Q: The target is a DUF1801 domain-containing protein from Actinomycetota: MAAKKDPTAEVLDTIAAMTERDRAVAERLHEVITTAAPELSPRLWYKQPAYALGGPKGKVLCFFRGADVDGERYLSFGFSGEARLDDGGLWPTAYAVTEVTDAVAERITGLVQDAVSGTR

The starting binder is a nanobody: EVQLVESGGGLVKPGGSLRLSCAASGFLIDYYNNFWFRQAPGKEREFVSAISMDGGTEYADSVKGRFTISRDNAKNSLYLQMNSLRAEDTAVYYCVTATKTPLYSAEYWGQGTLVTVSS

The two are predicted to dock like this:
Amino acid sequence: MAAKKDPTAEVLDTIAAMTERDRAVAERLHEVITTAAPELSPRLWYKQPAYALGGPKGKVLCFFRGADVDGERYLSFGFSGEARLDDGGLWPTAYAVTEVTDAVAERITGLVQDAVSGTR
Amino acid sequence: EVQLVESGGGLVKPGGSLRLSCAASGFLIDYYNNFWFRQAPGKEREFVSAISMDGGTEYADSVKGRFTISRDNAKNSLYLQMNSLRAEDTAVYYCVTATKTPLYSAEYWGQGTLVTVSS
Repeated sequence: MAAKKDPTAEVLDTIAAMTERDRAVAERLHEVITTAAPELSPRLWYKQPAYALGGPKGKVLCFFRGADVDGERYLSFGFSGEARLDDGGLWPTAYAVTEVTDAVAERITGLVQDAVSGTR
Repeated sequence: EVQLVESGGGLVKPGGSLRLSCAASGFLIDYYNNFWFRQAPGKEREFVSAISMDGGTEYADSVKGRFTISRDNAKNSLYLQMNSLRAEDTAVYYCVTATKTPLYSAEYWGQGTLVTVSS
């Protein structure tokens, strides 16, 4: 291997290589996640985009997997056990995403901010 | 629709070679671990070879040095090159693909392709 690839560049290249429908969702998710929590470091996890605490080698906080990877009708967006989304005895940790409207983007922003901060 | 379709089986003399193919559709094969298993008549299925999503390979002791697993991501296909074939290699060969991630788990099997090694 001649040169090592920057983890953020690997994520962006992966998104760029997705099918049109997955790429449209993934580009918006990447922007929403990184804007909501700039301290998260992008990297690949299971060859799909993930966002880690404490640098690119840190523990994954949230991640997504293109719909066409598994032949699903939706992209999967999820949170690891590092996410501080606790809400009583039950809370969601995964979402099906088919498009990122302004309303969806606002919801995801809130989730990512809560996951990082644990303030809700 | 998820499918795995094997091909390339047939009748071959001892010492001969065959190349098995497995065409995947409905999912991306290189996001999965891929395997070849085989089942001889009256015997249990046995592991033959694996290639991980990251490209690492494994072989059963009985086939090391004779069989080579490979994957072509552009063709979404898995291959098994079988050289120096022996009578004990006679079996139905199955393409198997499996993954497990935090949110998704799947295991797919093809229908199998028959390899007969006989004089």

Where do they meet?

A: With each chain numbered sequentially, the site includes the target's aromatic Trp45, Tyr46 and Phe63, basic Lys47 and Arg65, and an acidic stretch from Asp68 to Glu72. The nanobody reaches it mainly through CDR1 and CDR3. All structures and binding effects here are computed, not measured.

Q: Is Y104R, in CDR3, a favourable change for binding?

A: Yes, it is predicted to be favourable, and it carries forward. Tyr104 rests against the target's Asp70 and Glu72. Arginine forms salt bridges with both and also touches the target's Arg65, so complementary charge probably explains the gain.

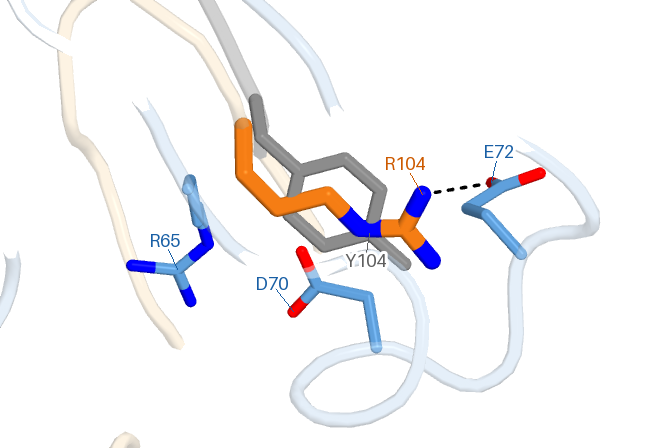
Y104R, with the old side chain gray, the new one orange and the target's Arg65, Asp70 and Glu72 blue. Here and below, any dashes link polar atoms that lie close in one sampled model; the text counts only contacts that most of the models share.

Q: What is expected of Y32R, in CDR1, relative to the best design so far?

A: Binding is likely much impaired. Tyr32 hydrogen-bonds to the target's Asp70. Arginine might seem a natural partner for that acid, but this candidate cannot be placed reliably, so its contacts are unknown.

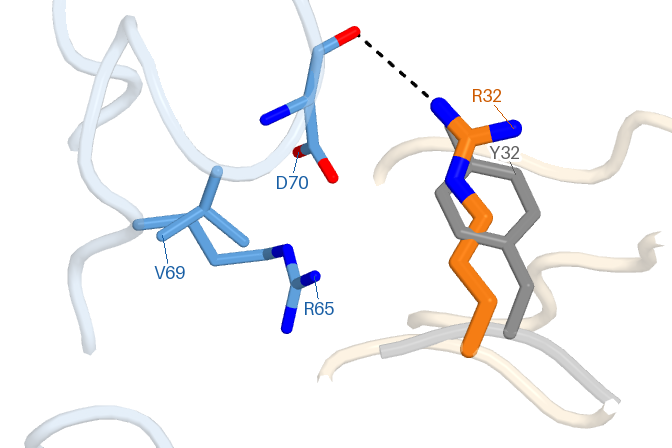
Y32R beside the target's Arg65, Val69 and Asp70.

Q: How would you describe the impact of K100V, in CDR3?

A: Negative, most likely. Both lysine and valine only graze the target's Tyr46. The binder's Leu103 loses contact with the target's Phe64 and Arg65, which suggests an indirect effect on loop shape.

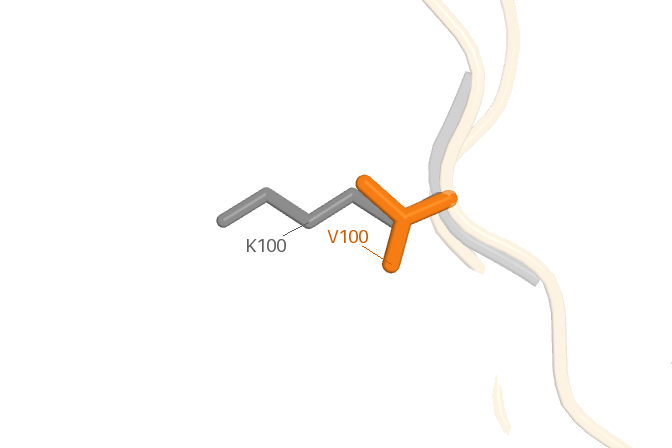
The K100V change in close-up.

Q: Is K100D a gain or a loss?

A: Seemingly neither; the prediction is a wash. Aspartate gives up the faint contact with the target's Tyr46, and the positive charge appears dispensable. Lys100 stays.

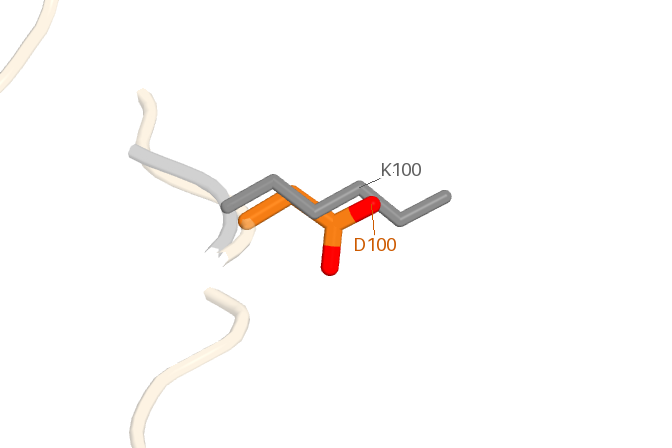
The K100D change in close-up.

Q: Does Y32N favour binding?

A: No, it is predicted to be strongly unfavourable. Replacing the tyrosine that bonds to the target's Asp70 again leaves no dependable pose. Asparagine can hydrogen-bond, but may lack the necessary reach and ring.

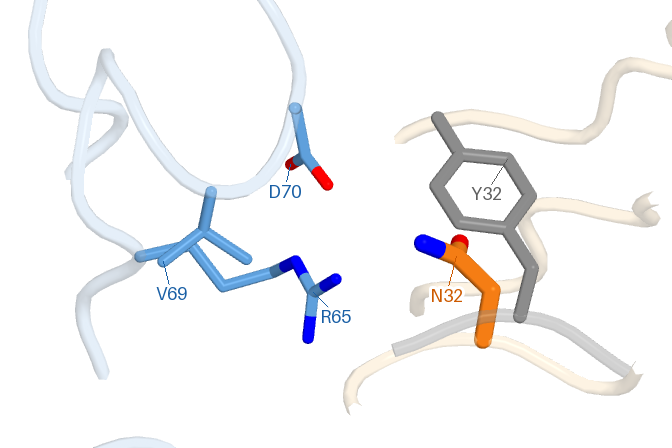
Y32N beside the target's Arg65, Val69 and Asp70.

Q: How should D30Y, in CDR1, compare with the best design so far?

A: Weaker binding is expected. Asp30 makes a salt bridge and a backbone hydrogen bond with the target's Lys47, whereas tyrosine hardly reaches it. Losing that pairing is the probable cost.

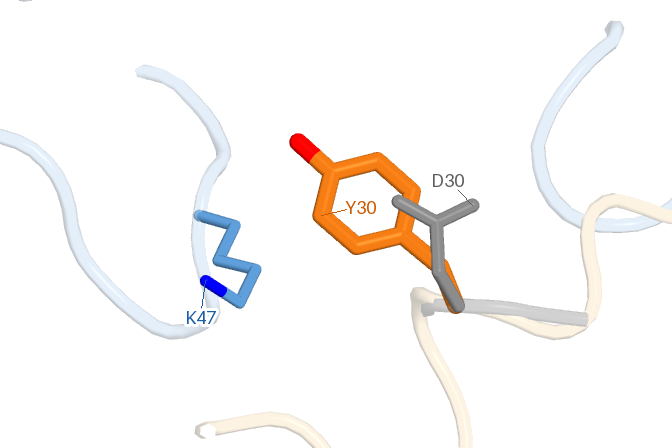
D30Y beside the target's Lys47.

Q: What impact does F27I have in CDR1?

A: Negligible, most likely. Isoleucine lies against the target's Asp70 as phenylalanine does, so the ring seems unnecessary. Phe27 stays.

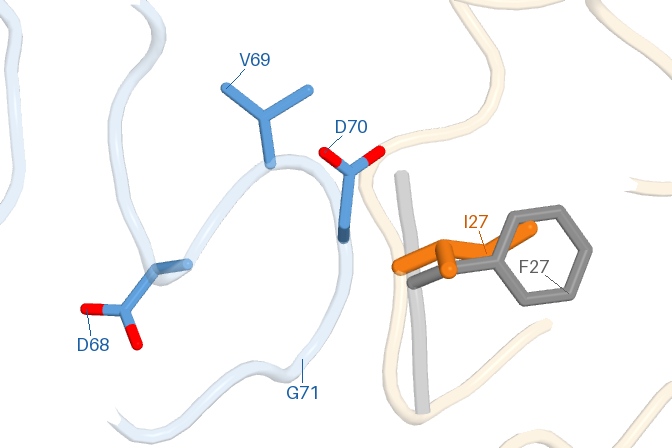
F27I with the target's Asp68 through Gly71.

Q: Is T101Y, in CDR3, a gain or a loss?

A: A predicted gain, and it joins Y104R. Threonine touches only the target's Tyr46, while tyrosine also reaches Phe63 and Arg65. A broad ring suits aromatic and arginine neighbours, which may outweigh losses elsewhere, including the backbone bond from the binder's Gly26 to the target's Gly71.

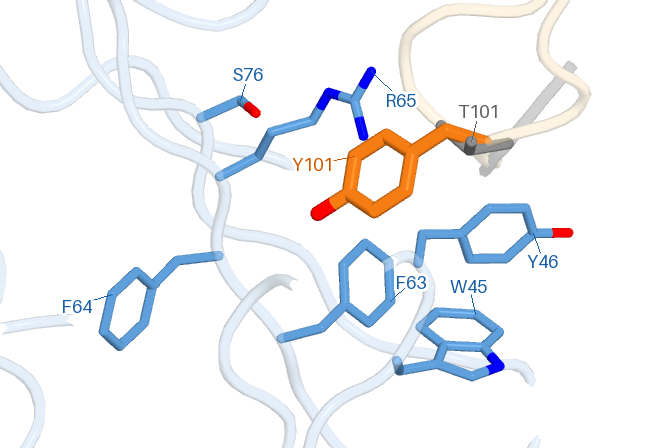
T101Y among target residues including Tyr46, Phe63 and Arg65.

Q: Is G26R, in CDR1, favourable?

A: It is predicted to be neutral and is not kept. Gly26 now just brushes the target's Asp70 and Gly71. Arginine restores the backbone hydrogen bond to Gly71, with no evident benefit.

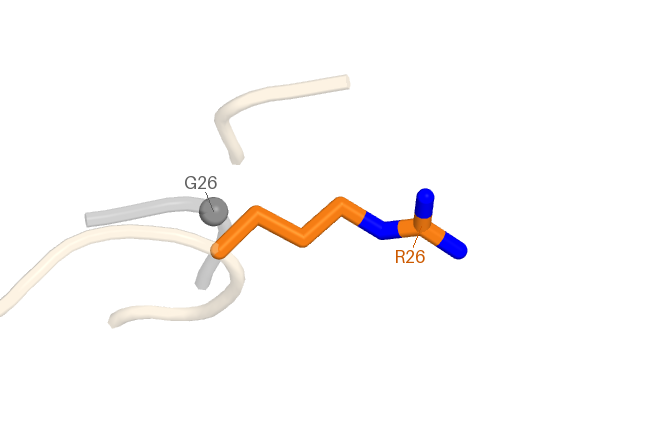
The G26R change in close-up.

Q: What is the expected outcome of F27M?

A: Likely comparable to the best design so far, which stands. Methionine keeps phenylalanine's contact with the target's Asp70, suggesting that several hydrophobic shapes will do.

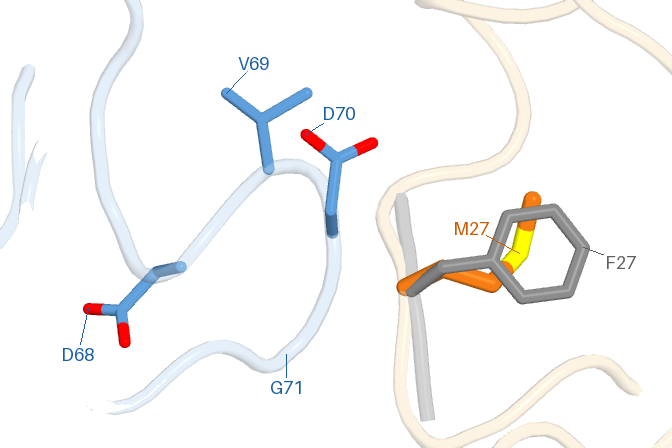
F27M with the target's Asp68 through Gly71.

Q: How does K100I affect binding?

A: Negatively, in the prediction. Lys100 now has a backbone hydrogen bond with the target's Tyr46, which isoleucine scarcely touches. Since valine also does worse while aspartate is tolerated without steady contact, the loop may disfavour hydrophobic, beta-branched residues here.

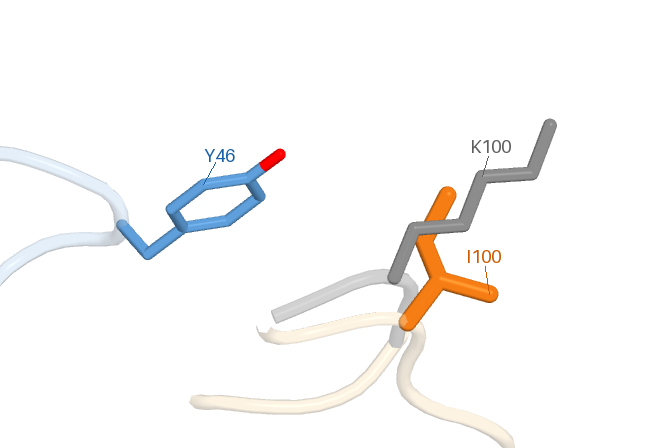
K100I beside the target's Tyr46.

Q: Does S105R, in CDR3, come out as a gain or a loss?

A: A computed gain, kept alongside T101Y and Y104R. Neither serine nor arginine makes lasting contact with the target, so the contacts do not explain it. Longer-range attraction to the acidic stretch is one possibility.

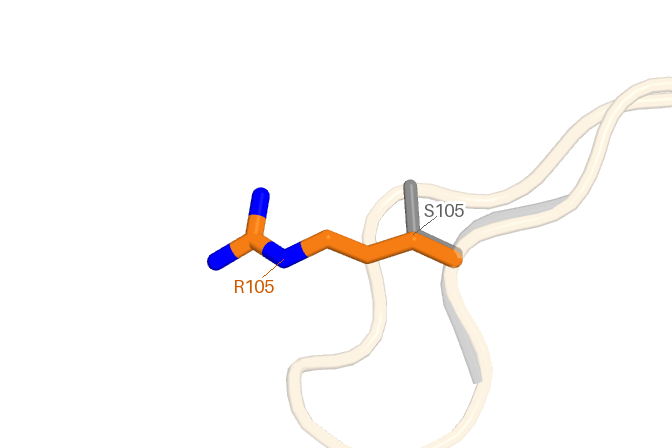
The S105R change in close-up.

Q: Is L103W, in CDR3, a favourable change?

A: No, this candidate is predicted to be far worse. Leu103 sits against the target's Phe63, Ser76 and Ala94. Tryptophan trades Ser76 for Gly78 and Thr93, and may be too bulky to sit comfortably against these strands.

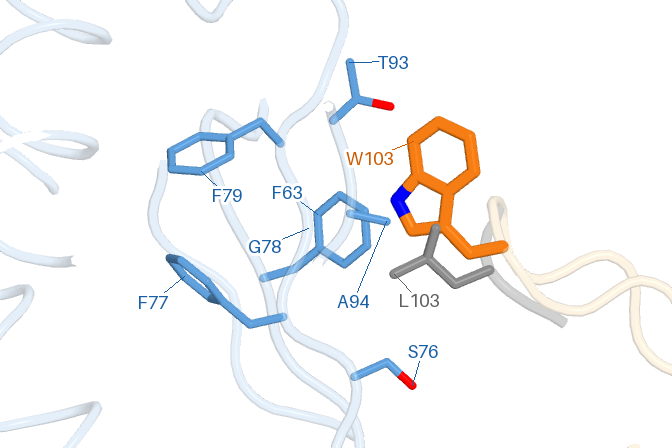
L103W among target residues including Phe63, Ser76, Gly78, Thr93 and Ala94.

Q: What is expected of Y31Q, in CDR1?

A: Binding is likely severely impaired. Tyr31 lies against the target's Lys47, Gln48 and Val69. Glutamine keeps Val69 and hydrogen-bonds to Gln48, but loses Lys47, as does the binder's Asp30. The ring may therefore support the neighbouring salt bridge.

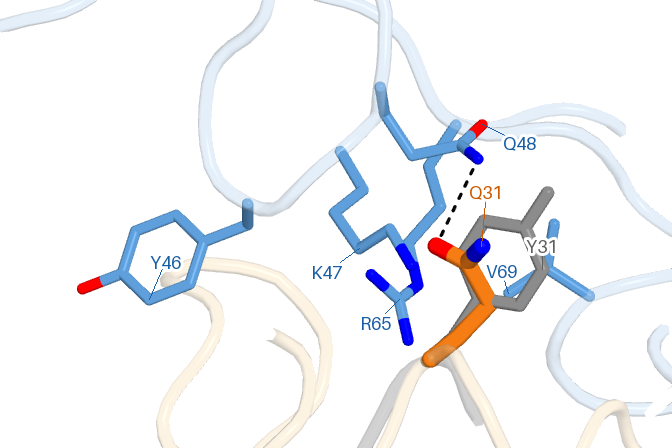
Y31Q among target residues including Lys47, Gln48 and Val69.

Q: And the impact of Y31D?

A: Strongly negative, most likely. No reliable pose emerges to compare with tyrosine's packing. As with glutamine, a smaller polar group seems a poor substitute for the ring, even one that could pair with the target's Lys47.

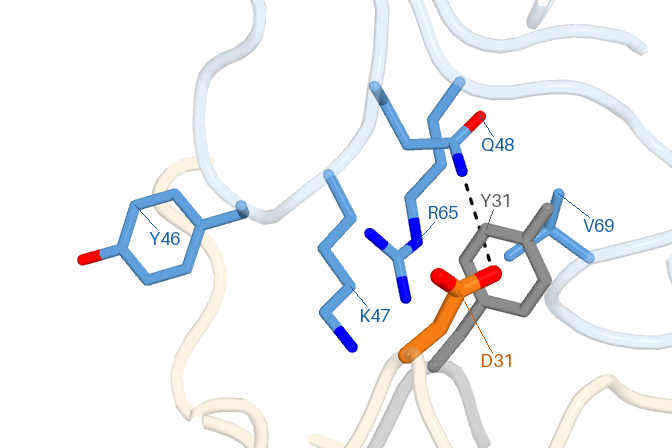
Y31D among target residues including Lys47, Gln48 and Val69.

Q: Is P102A, in CDR3, a gain or a loss?

A: A large predicted loss. Alanine touches the target's Trp45 and Phe63 just as proline does, though the binder's Leu103 loses the target's Ser76. The contacts explain little; proline's rigidity may hold the loop in shape.

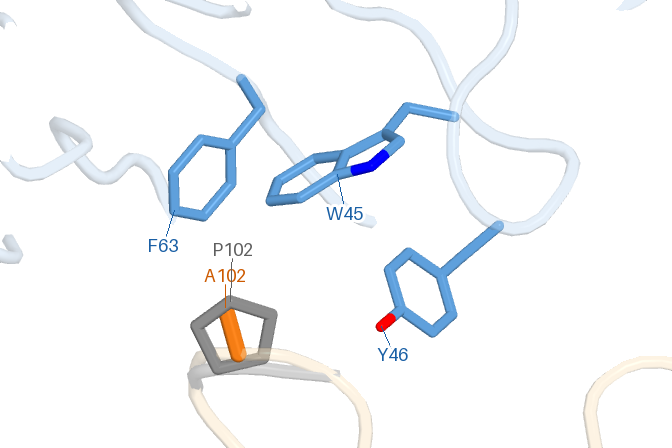
P102A beside the target's Trp45, Tyr46 and Phe63.

Q: Is Y101T, which restores the starting residue, favourable?

A: No, it is modelled as unfavourable, so Tyr101 stays. Threonine retains the target's Tyr46 but gives up Phe63 and Arg65, supporting the value of the ring's reach with the binder's Arg105 present too.

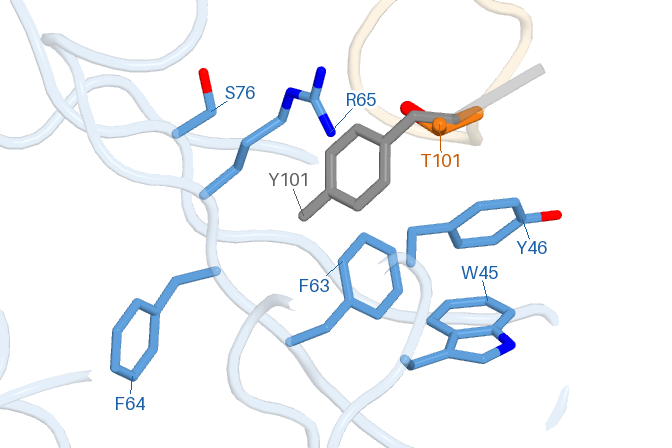
Y101T among target residues including Tyr46, Phe63 and Arg65.

Q: Which design is best overall?

A: The one combining T101Y, Y104R and S105R: EVQLVESGGGLVKPGGSLRLSCAASGFLIDYYNNFWFRQAPGKEREFVSAISMDGGTEYADSVKGRFTISRDNAKNSLYLQMNSLRAEDTAVYYCVTATKYPLRRAEYWGQGTLVTVSS

It is predicted to bind far better than the start, with moderate confidence in the modelled interface.

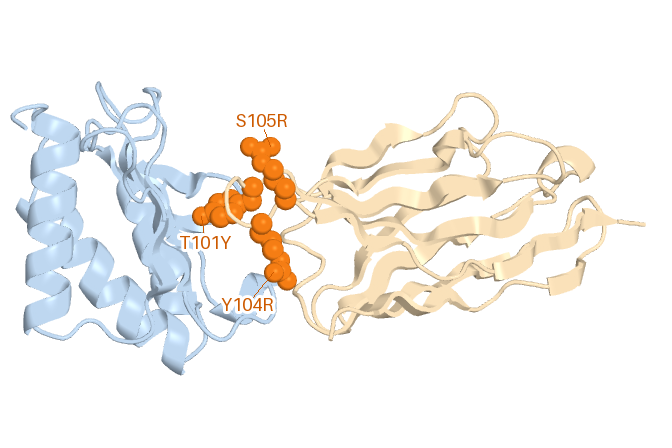
The final complex, with the target pale blue, the binder pale orange and the changed side chains as orange spheres.

Q: What does this target want from a binder?

A: In CDR3, the predictions favour Tyr101 spanning the target's Tyr46, Phe63 and Arg65, a rigid Pro102 against its Trp45 and Phe63, and a moderately sized Leu103 against its strands. They favour Arg104 pairing with the target's Asp70 and Glu72, and Arg105 for less clear reasons.

In CDR1, they favour an acidic Asp30 opposite the target's Lys47, the Tyr31 ring beside it, and Tyr32 bonding to the target's Asp70. The binder's Leu28 adds a backbone bond to the target's Val69, though no candidate tests it. Binder positions 26 and 27 look more tolerant.

The predictions argue against replacing either CDR1 tyrosine or Pro102, removing the charge at binder position 30, enlarging 103 to tryptophan, or putting valine or isoleucine at 100.